# A nanobody against a LexA repressor DNA-binding domain

Our target is a LexA repressor DNA-binding domain-containing protein from unclassified Elusimicrobiota, or possibly one domain of it: MLKFKTYKLHKNILYLIGSSIKKRGFPPTEAEISKYLKISSGSAHYHLKLLKEQGLIKFRYGKSKRNARGLRLR

Our starting binder is this nanobody: EVQLLESGGGLVQPGGSLRLSCAASGRTSSLDSMAWFRQAPGKERELVSEIFSNGITLYADSVKGRFTISRDNSKNTLYLQMNSLKPEDTAVYYCNAGGSRGGLWIDYWGQGTLVTVSS

The site takes in the target's helical residues F4, Y7, K8, K11, N12, L14, Y15 and Q54, plus M1, L2, K3, L56 and R74 in loops. The nanobody, numbered sequentially along its chain, meets the target's N-terminal end with its framework. CDR2 reaches from Y7 and K11 to L56 and R74, while CDR3 lies along the helix carrying Y15.

Every structure and every effect on binding here is a computer prediction, not a measurement. Mutations are always in the nanobody, and each mutant is built on the running best and compared with it.

## CDR3 along the helix

We begin with G103E/L104F/D107R. The backbone of G103 hydrogen-bonds to the target's Y15, L104 grazes Y15, and D107 grazes K8. This mutant is far less likely to bind, by the model, which finds no reliable pose. Arginine may be unwelcome near a lysine, but any of the three mutations could be responsible.

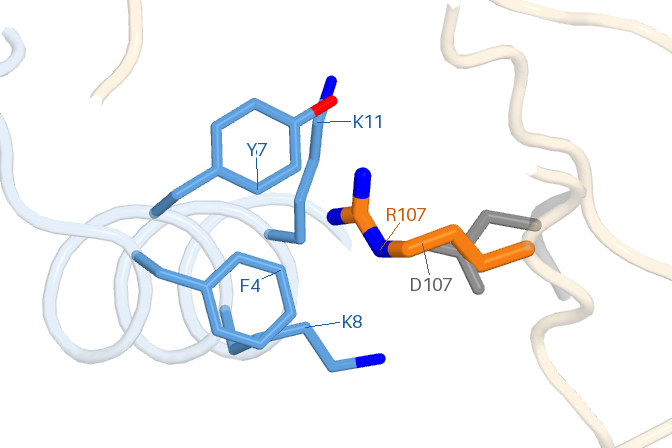
D107R laid onto the earlier pose near target F4, Y7, K8 and K11, with the old side chain gray, the new one orange and target residues blue. Only one of the repeated predictions is pictured each time, with dashes for its possible hydrogen bonds; the text goes by what most predictions agree on, which may be fewer bonds.

S100F replaces a serine that rests against the target's Y15. It is predicted to improve binding, and becomes the running best. The phenylalanine lies against both K11 and Y15, plausibly covering the lysine's hydrocarbon stem as well as the ring. Elsewhere, the binder's I56 gains contact with R74 and its L58 with L56, while N96 loses a hydrogen bond to Y7.

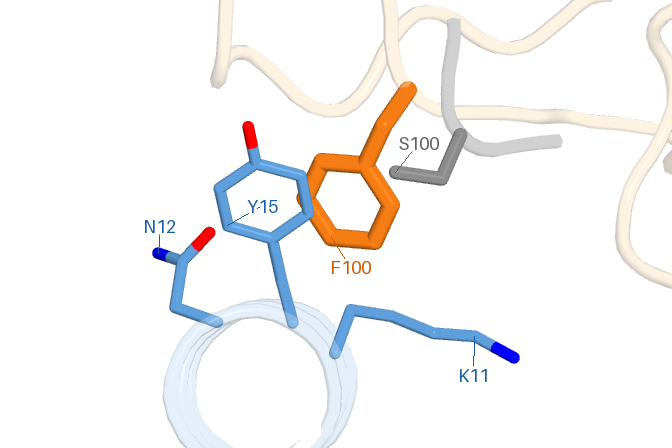
S100F with target K11, N12 and Y15.

Next is G103L, at a glycine that now only brushes the target's Y15. The mutant ranks worse. Yet the leucine settles against Y15, and the binder's G102 gains a backbone hydrogen bond to it. The contacts don't explain the loss; perhaps the loop needs glycine's flexibility.

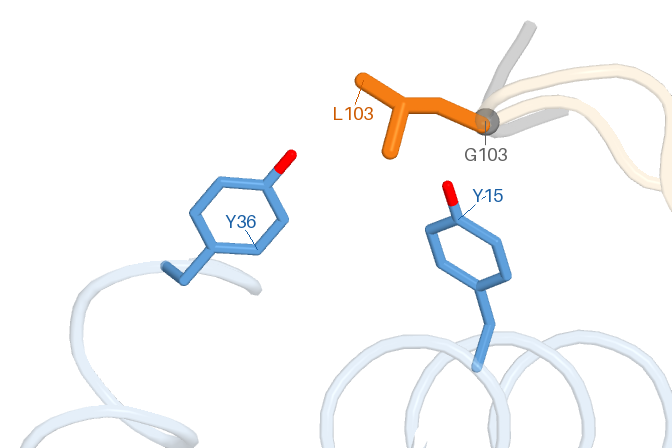
G103L with target Y15 and Y36.

D107E lengthens the acid that grazes the target's K8. We expect a weaker binder from it. The glutamate only skims F4, Y7 and K8, and the binder's I56 and L58 lose their contacts with R74 and L56. The longer side chain may nudge the nanobody out of place without earning a salt bridge.

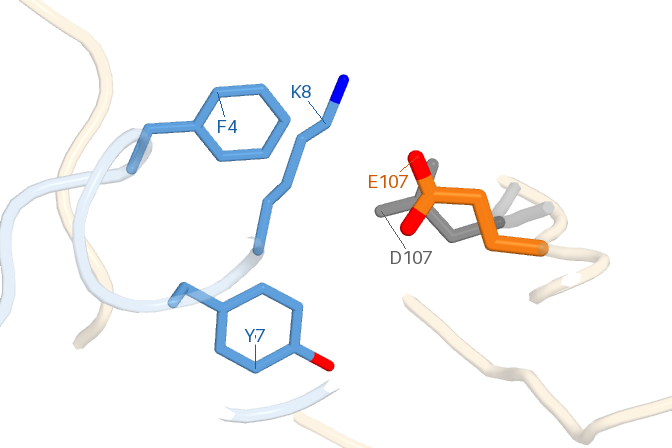
D107E with target F4, Y7 and K8.

In D32F/G103L/W105M, CDR1 joins in. D32 has no lasting contact, G103 brushes the target's Y15, and W105 lies against K8 and K11. Binding is predicted to weaken sharply, with no dependable pose. G103L was already unfavorable alone, and losing tryptophan's broad face may add to the damage.

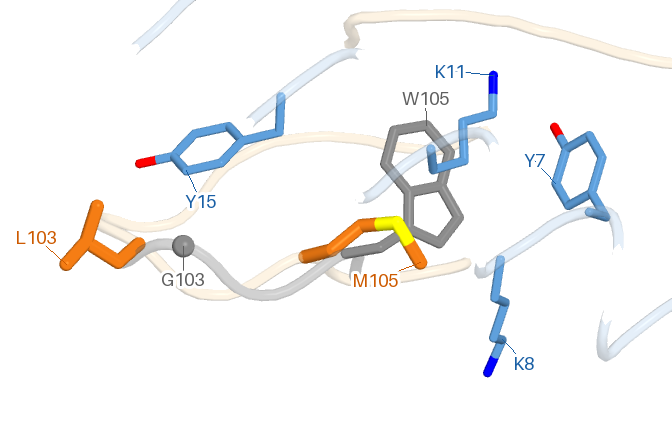
W105M and G103L laid onto the earlier pose, with target Y7, K8, K11 and Y15.

## CDR2 and CDR3 on either side of the site

I56R changes the CDR2 isoleucine that sits against the target's L56 and R74. Predicted binding is essentially unchanged. The arginine hydrogen-bonds to the backbone of the target's G55 but brings its positive charge close to R74, and the binder's W105 picks up Y7. Gains and costs may cancel.

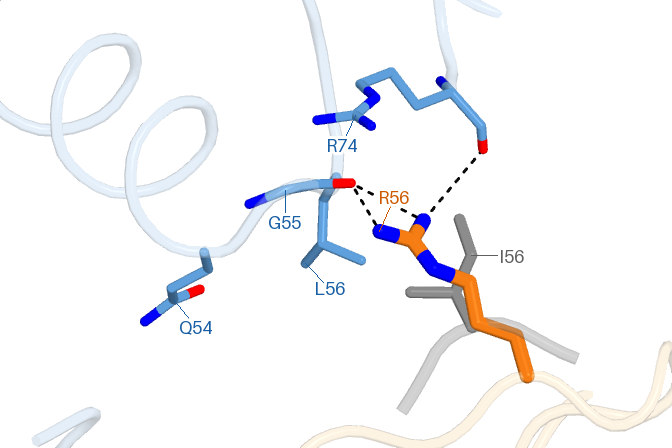
I56R with target Q54, G55, L56 and R74.

Now take D107R alone, reversing the charge that grazes the target's K8. It is predicted to impair binding severely, and no convincing complex forms. So this mutation is sufficient for a large loss. Repulsion from the helix's lysines is a likely cause, and since glutamate also ranked worse, length may matter too.

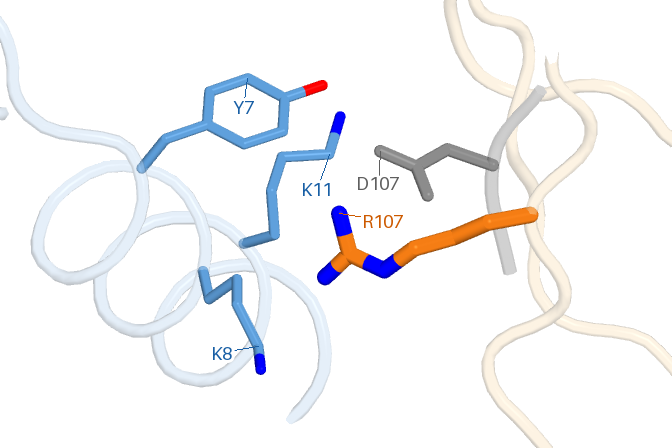
D107R with target Y7, K8 and K11.

F100G removes the ring lying against the target's K11 and Y15. The mutant ranks about level with the running best. Glycine hardly reaches Y15 and the binder's L58 loses L56, but N96 recovers its hydrogen bond to Y7 and the backbone of G103 bonds to Y36. A more flexible loop may compensate for the missing ring.

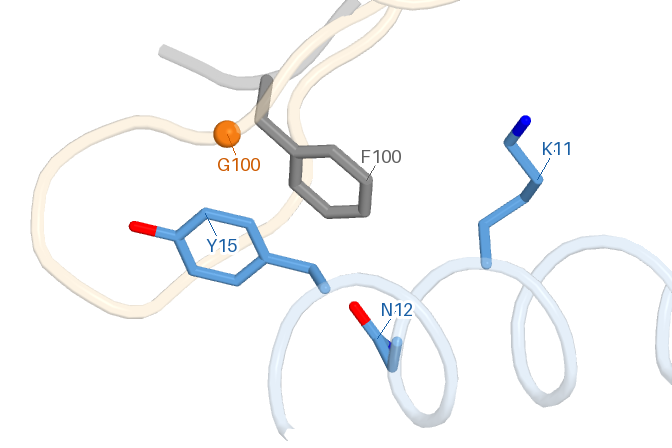
F100G with target K11, N12 and Y15.

Consider N54S/F100Y/W105Y. N54 hydrogen-bonds to the backbone of the target's R74, F100 covers K11 and Y15, and W105 covers K8 and K11. The model finds this mutant about as likely to bind. Both tyrosines keep their predecessors' contacts, and Y100 adds a hydrogen bond to the K11 backbone. S54 loses touch with the target, so the bond to R74 seems dispensable, at least in this combination.

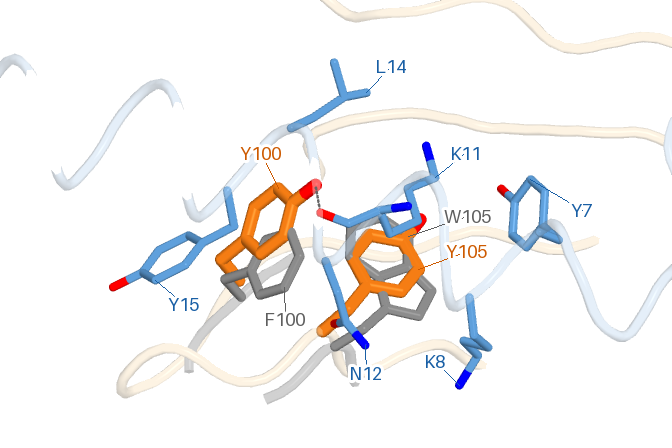
F100Y and W105Y with target Y7, K8, K11, N12, L14 and Y15.

L58Q/F100Y/W105D alters the same two aromatics, along with the leucine resting on the target's Q54 and L56. Expected binding holds steady, though the pose shifts. Q58 hydrogen-bonds to Q54, Y100 moves against L14, Y15 and L73, and D105 meets Y15. At the target's Y7, the binder loses L47's contact and E50's hydrogen bond but regains N96's. This looks like an alternative fit, which says little about aspartate in the original pose.

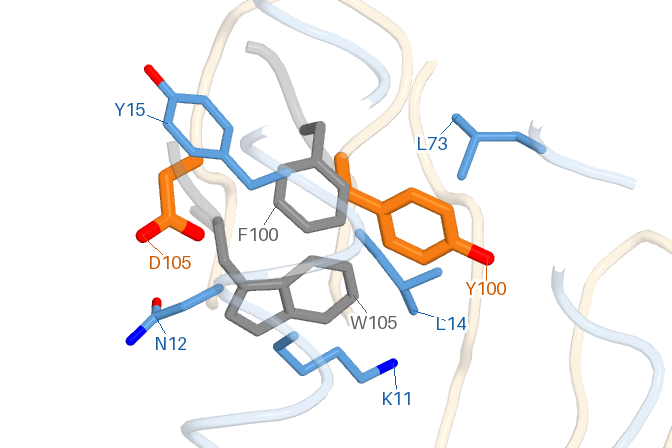
F100Y and W105D, with the old binder laid onto the new pose, near target K11, L14, Y15 and L73.

With F100L, a branched side chain replaces the ring on the target's K11 and Y15. Here we expect a much weaker binder, and the model cannot place it with confidence. Lost bulk can't be the whole reason, because glycine was tolerated. Leucine may offer neither a flat face nor a flexible backbone.

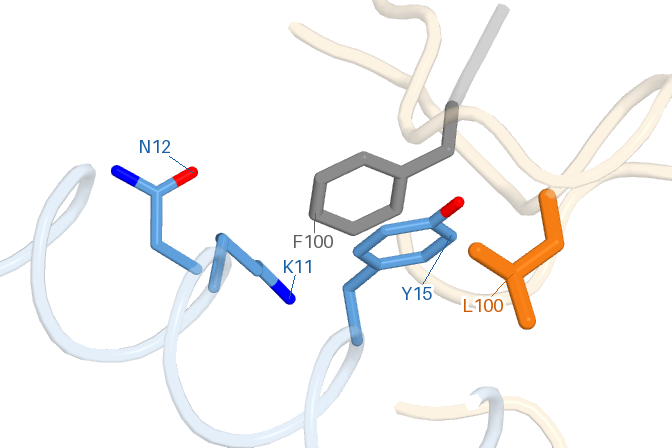
F100L with target K11, N12 and Y15.

F52Y adds a hydroxyl to the CDR2 ring that contacts the target's L56. The ranking hardly moves. Tyrosine keeps L56, adds L14 and hydrogen-bonds to K11. That bond may merely repay the cost of taking both groups away from water.

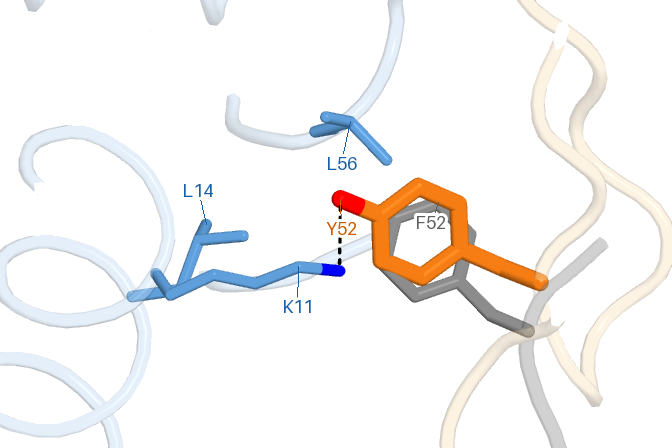
F52Y with target K11, L14 and L56.

I56V/F100L/W105M trims three side chains: I56 on the target's L56 and R74, F100 on K11 and Y15, and W105 on K8 and K11. It ranks far worse and yields no credible pose. F100L did that alone, so we can't judge the other two mutations.

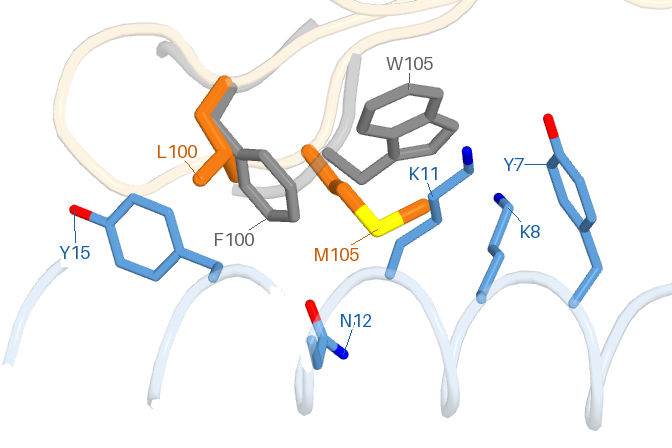
W105M and F100L laid onto the earlier pose, with target Y7, K8, K11, N12 and Y15.

Then comes F52L/N54E/F100R, changing the contacts with the target's L56, the R74 backbone, and K11 and Y15, respectively. The combination is predicted to weaken binding. L52 only grazes K11, E54 finds no stable partner, and R100 keeps just Y15. Although W105 gains a backbone hydrogen bond to N12, the binder's I56 loses R74 and L58 loses Q54 and L56. The CDR2 side seems to loosen, with no single mutation clearly to blame.

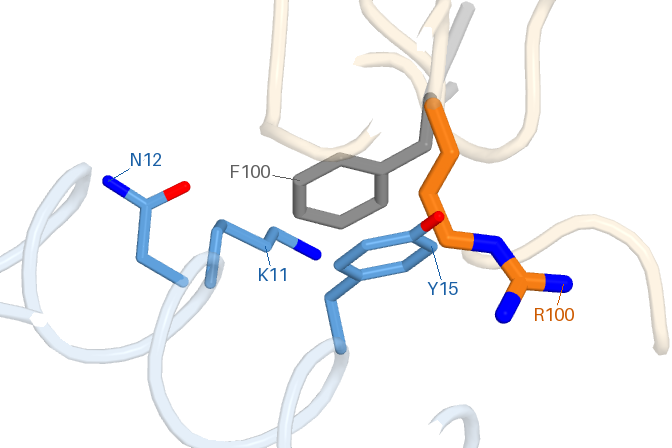
F100R with target K11, N12 and Y15.

## The CDRs around the target's K11

In S33D/N54I/W105G, S33 starts out hydrogen-bonded to the target's K11, N54 to the R74 backbone, and W105 lies over K8 and K11. By the model, binding becomes much less likely, and no trustworthy pose emerges. An acid might seem suited to K11, but the binder's E50 already pairs with it, and glycine at 105 removes a large surface. Either could matter, as could N54I.

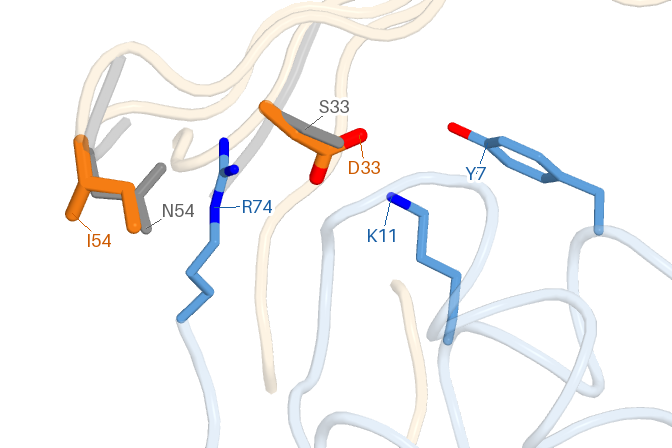
S33D and N54I laid onto the earlier pose, with target Y7, K11 and R74.

E50R/F52I/W105Y involves the glutamate that hydrogen-bonds to the target's Y7, lies against it, and forms a salt bridge with K11. F52 contacts L56, and W105 contacts K8 and K11. Predicted binding is badly impaired, with no settled pose. W105Y was tolerated in another combination, and the natural suspect is E50R, which would turn attraction to K11 into repulsion. It isn't tested alone, however.

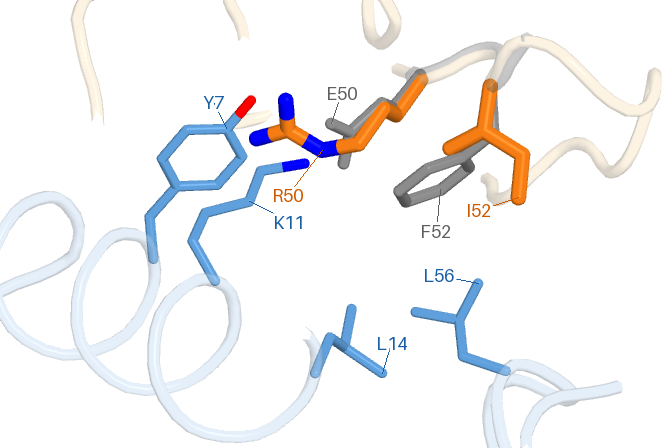
E50R and F52I laid onto the earlier pose, with target Y7, K11, L14 and L56.

In D32F/F52L/D107S, D32 has no lasting partner, F52 rests on the target's L56, and D107 grazes K8. This mutant is expected to be a much stronger binder, and takes over as the running best. F32 lies against K11, S107 fits against F4, and L52 keeps only a light touch on L56. The binder's S33 moves its hydrogen bond from K11 to Y7, W105 gains Y7, and E44 meets K3.

Closer packing along the helix is a plausible reason, but the credit belongs to the set. Notice that D32F and F52L each appeared earlier in a mutant that ranked worse.

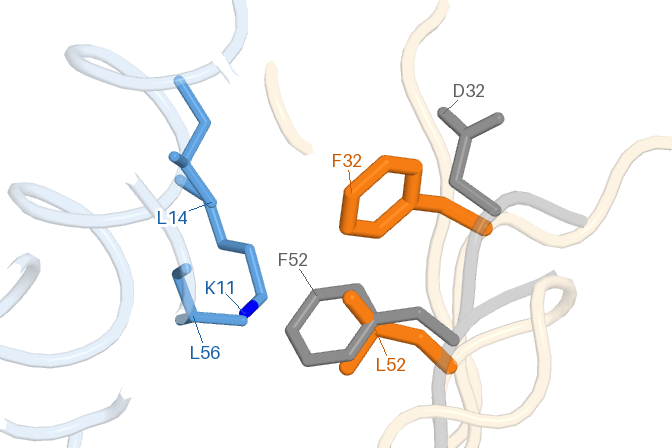
F52L and D32F with target K11, L14 and L56.

F32Y/L52E/S107K revisits those positions, with F32 on the target's K11, L52 near L56 and S107 against F4. The mutant ranks far worse, and the model gives no reliable complex. Lysine at 107 echoes the long, positive arginine tried there, and glutamate may sit poorly beside a leucine, though these effects can't be separated.

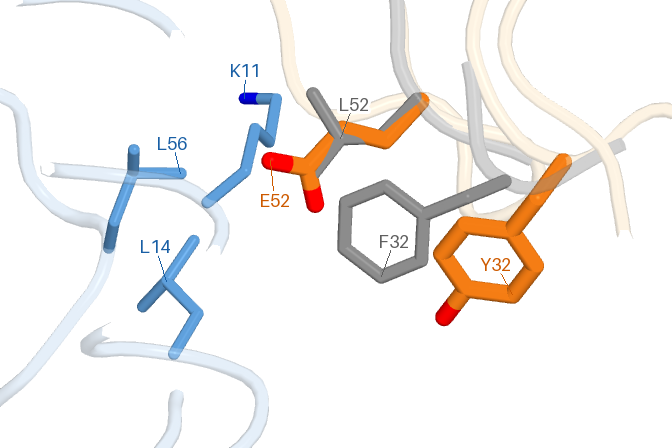
F32Y and L52E laid onto the earlier pose, with target K11, L14 and L56.

G99R changes a CDR3 glycine with no consistent target contact. It leaves predicted binding much as it was. The arginine finds no partner either, which probably explains why its charge is tolerated.

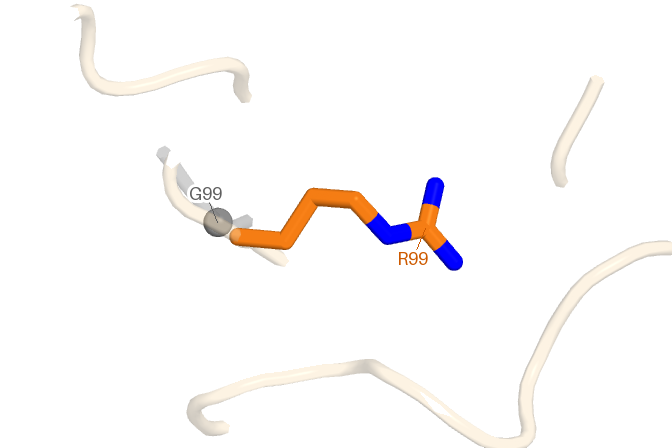
G99R, with no target residue close enough to be drawn.

## The whole interface

The best design overall carries D32F/F52L/S100F/D107S. It ranks far better than the start, and its predicted interface is moderately confident.

Its sequence is: EVQLLESGGGLVQPGGSLRLSCAASGRTSSLFSMAWFRQAPGKERELVSEILSNGITLYADSVKGRFTISRDNSKNTLYLQMNSLKPEDTAVYYCNAGGFRGGLWISYWGQGTLVTVSS

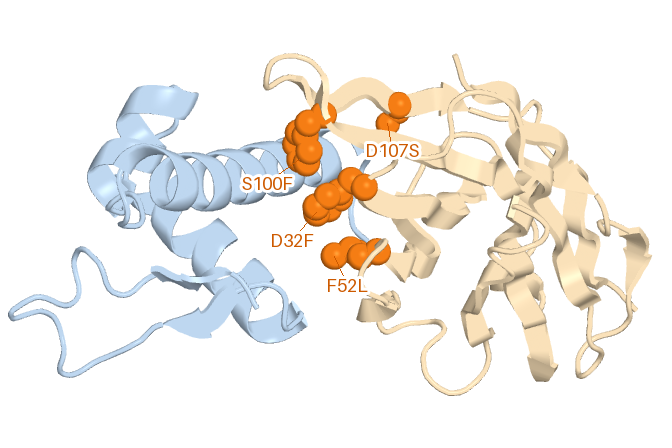
The final complex, with the target pale blue, the binder pale orange, and side chains that differ from the start as orange spheres.

So what does this target want? The predictions favor aromatic surfaces along its helix. The binder's F32, F100 and W105 surround K11, with F100 also covering Y15 and W105 covering Y7 and K8. Tyrosine at 100 and 105 is tolerated in combination, as is glycine alone at 100. The binder's E50 supplies an acid for K11 and, like S33, a hydrogen bond to Y7.

The framework, never mutated here, holds the target's N-terminal end. F37 and W109 lie against F4, L47 pairs its backbone with L2, E46 forms a salt bridge with K3, and A60 meets M1. Nearby, the best design has a small, neutral serine at 107 against F4. Across the site, L58 lies against the target's Q54 and L56, while binder positions 52, 54 and 56 accept some variation.

The predictions argue against long charged side chains at 107, especially positive ones, and against leucine at 100 or 103. Less directly, they warn against reversing E50's charge or putting methionine or glycine at 105. And an extra hydrogen bond, as with F52Y or I56R, need not improve predicted binding.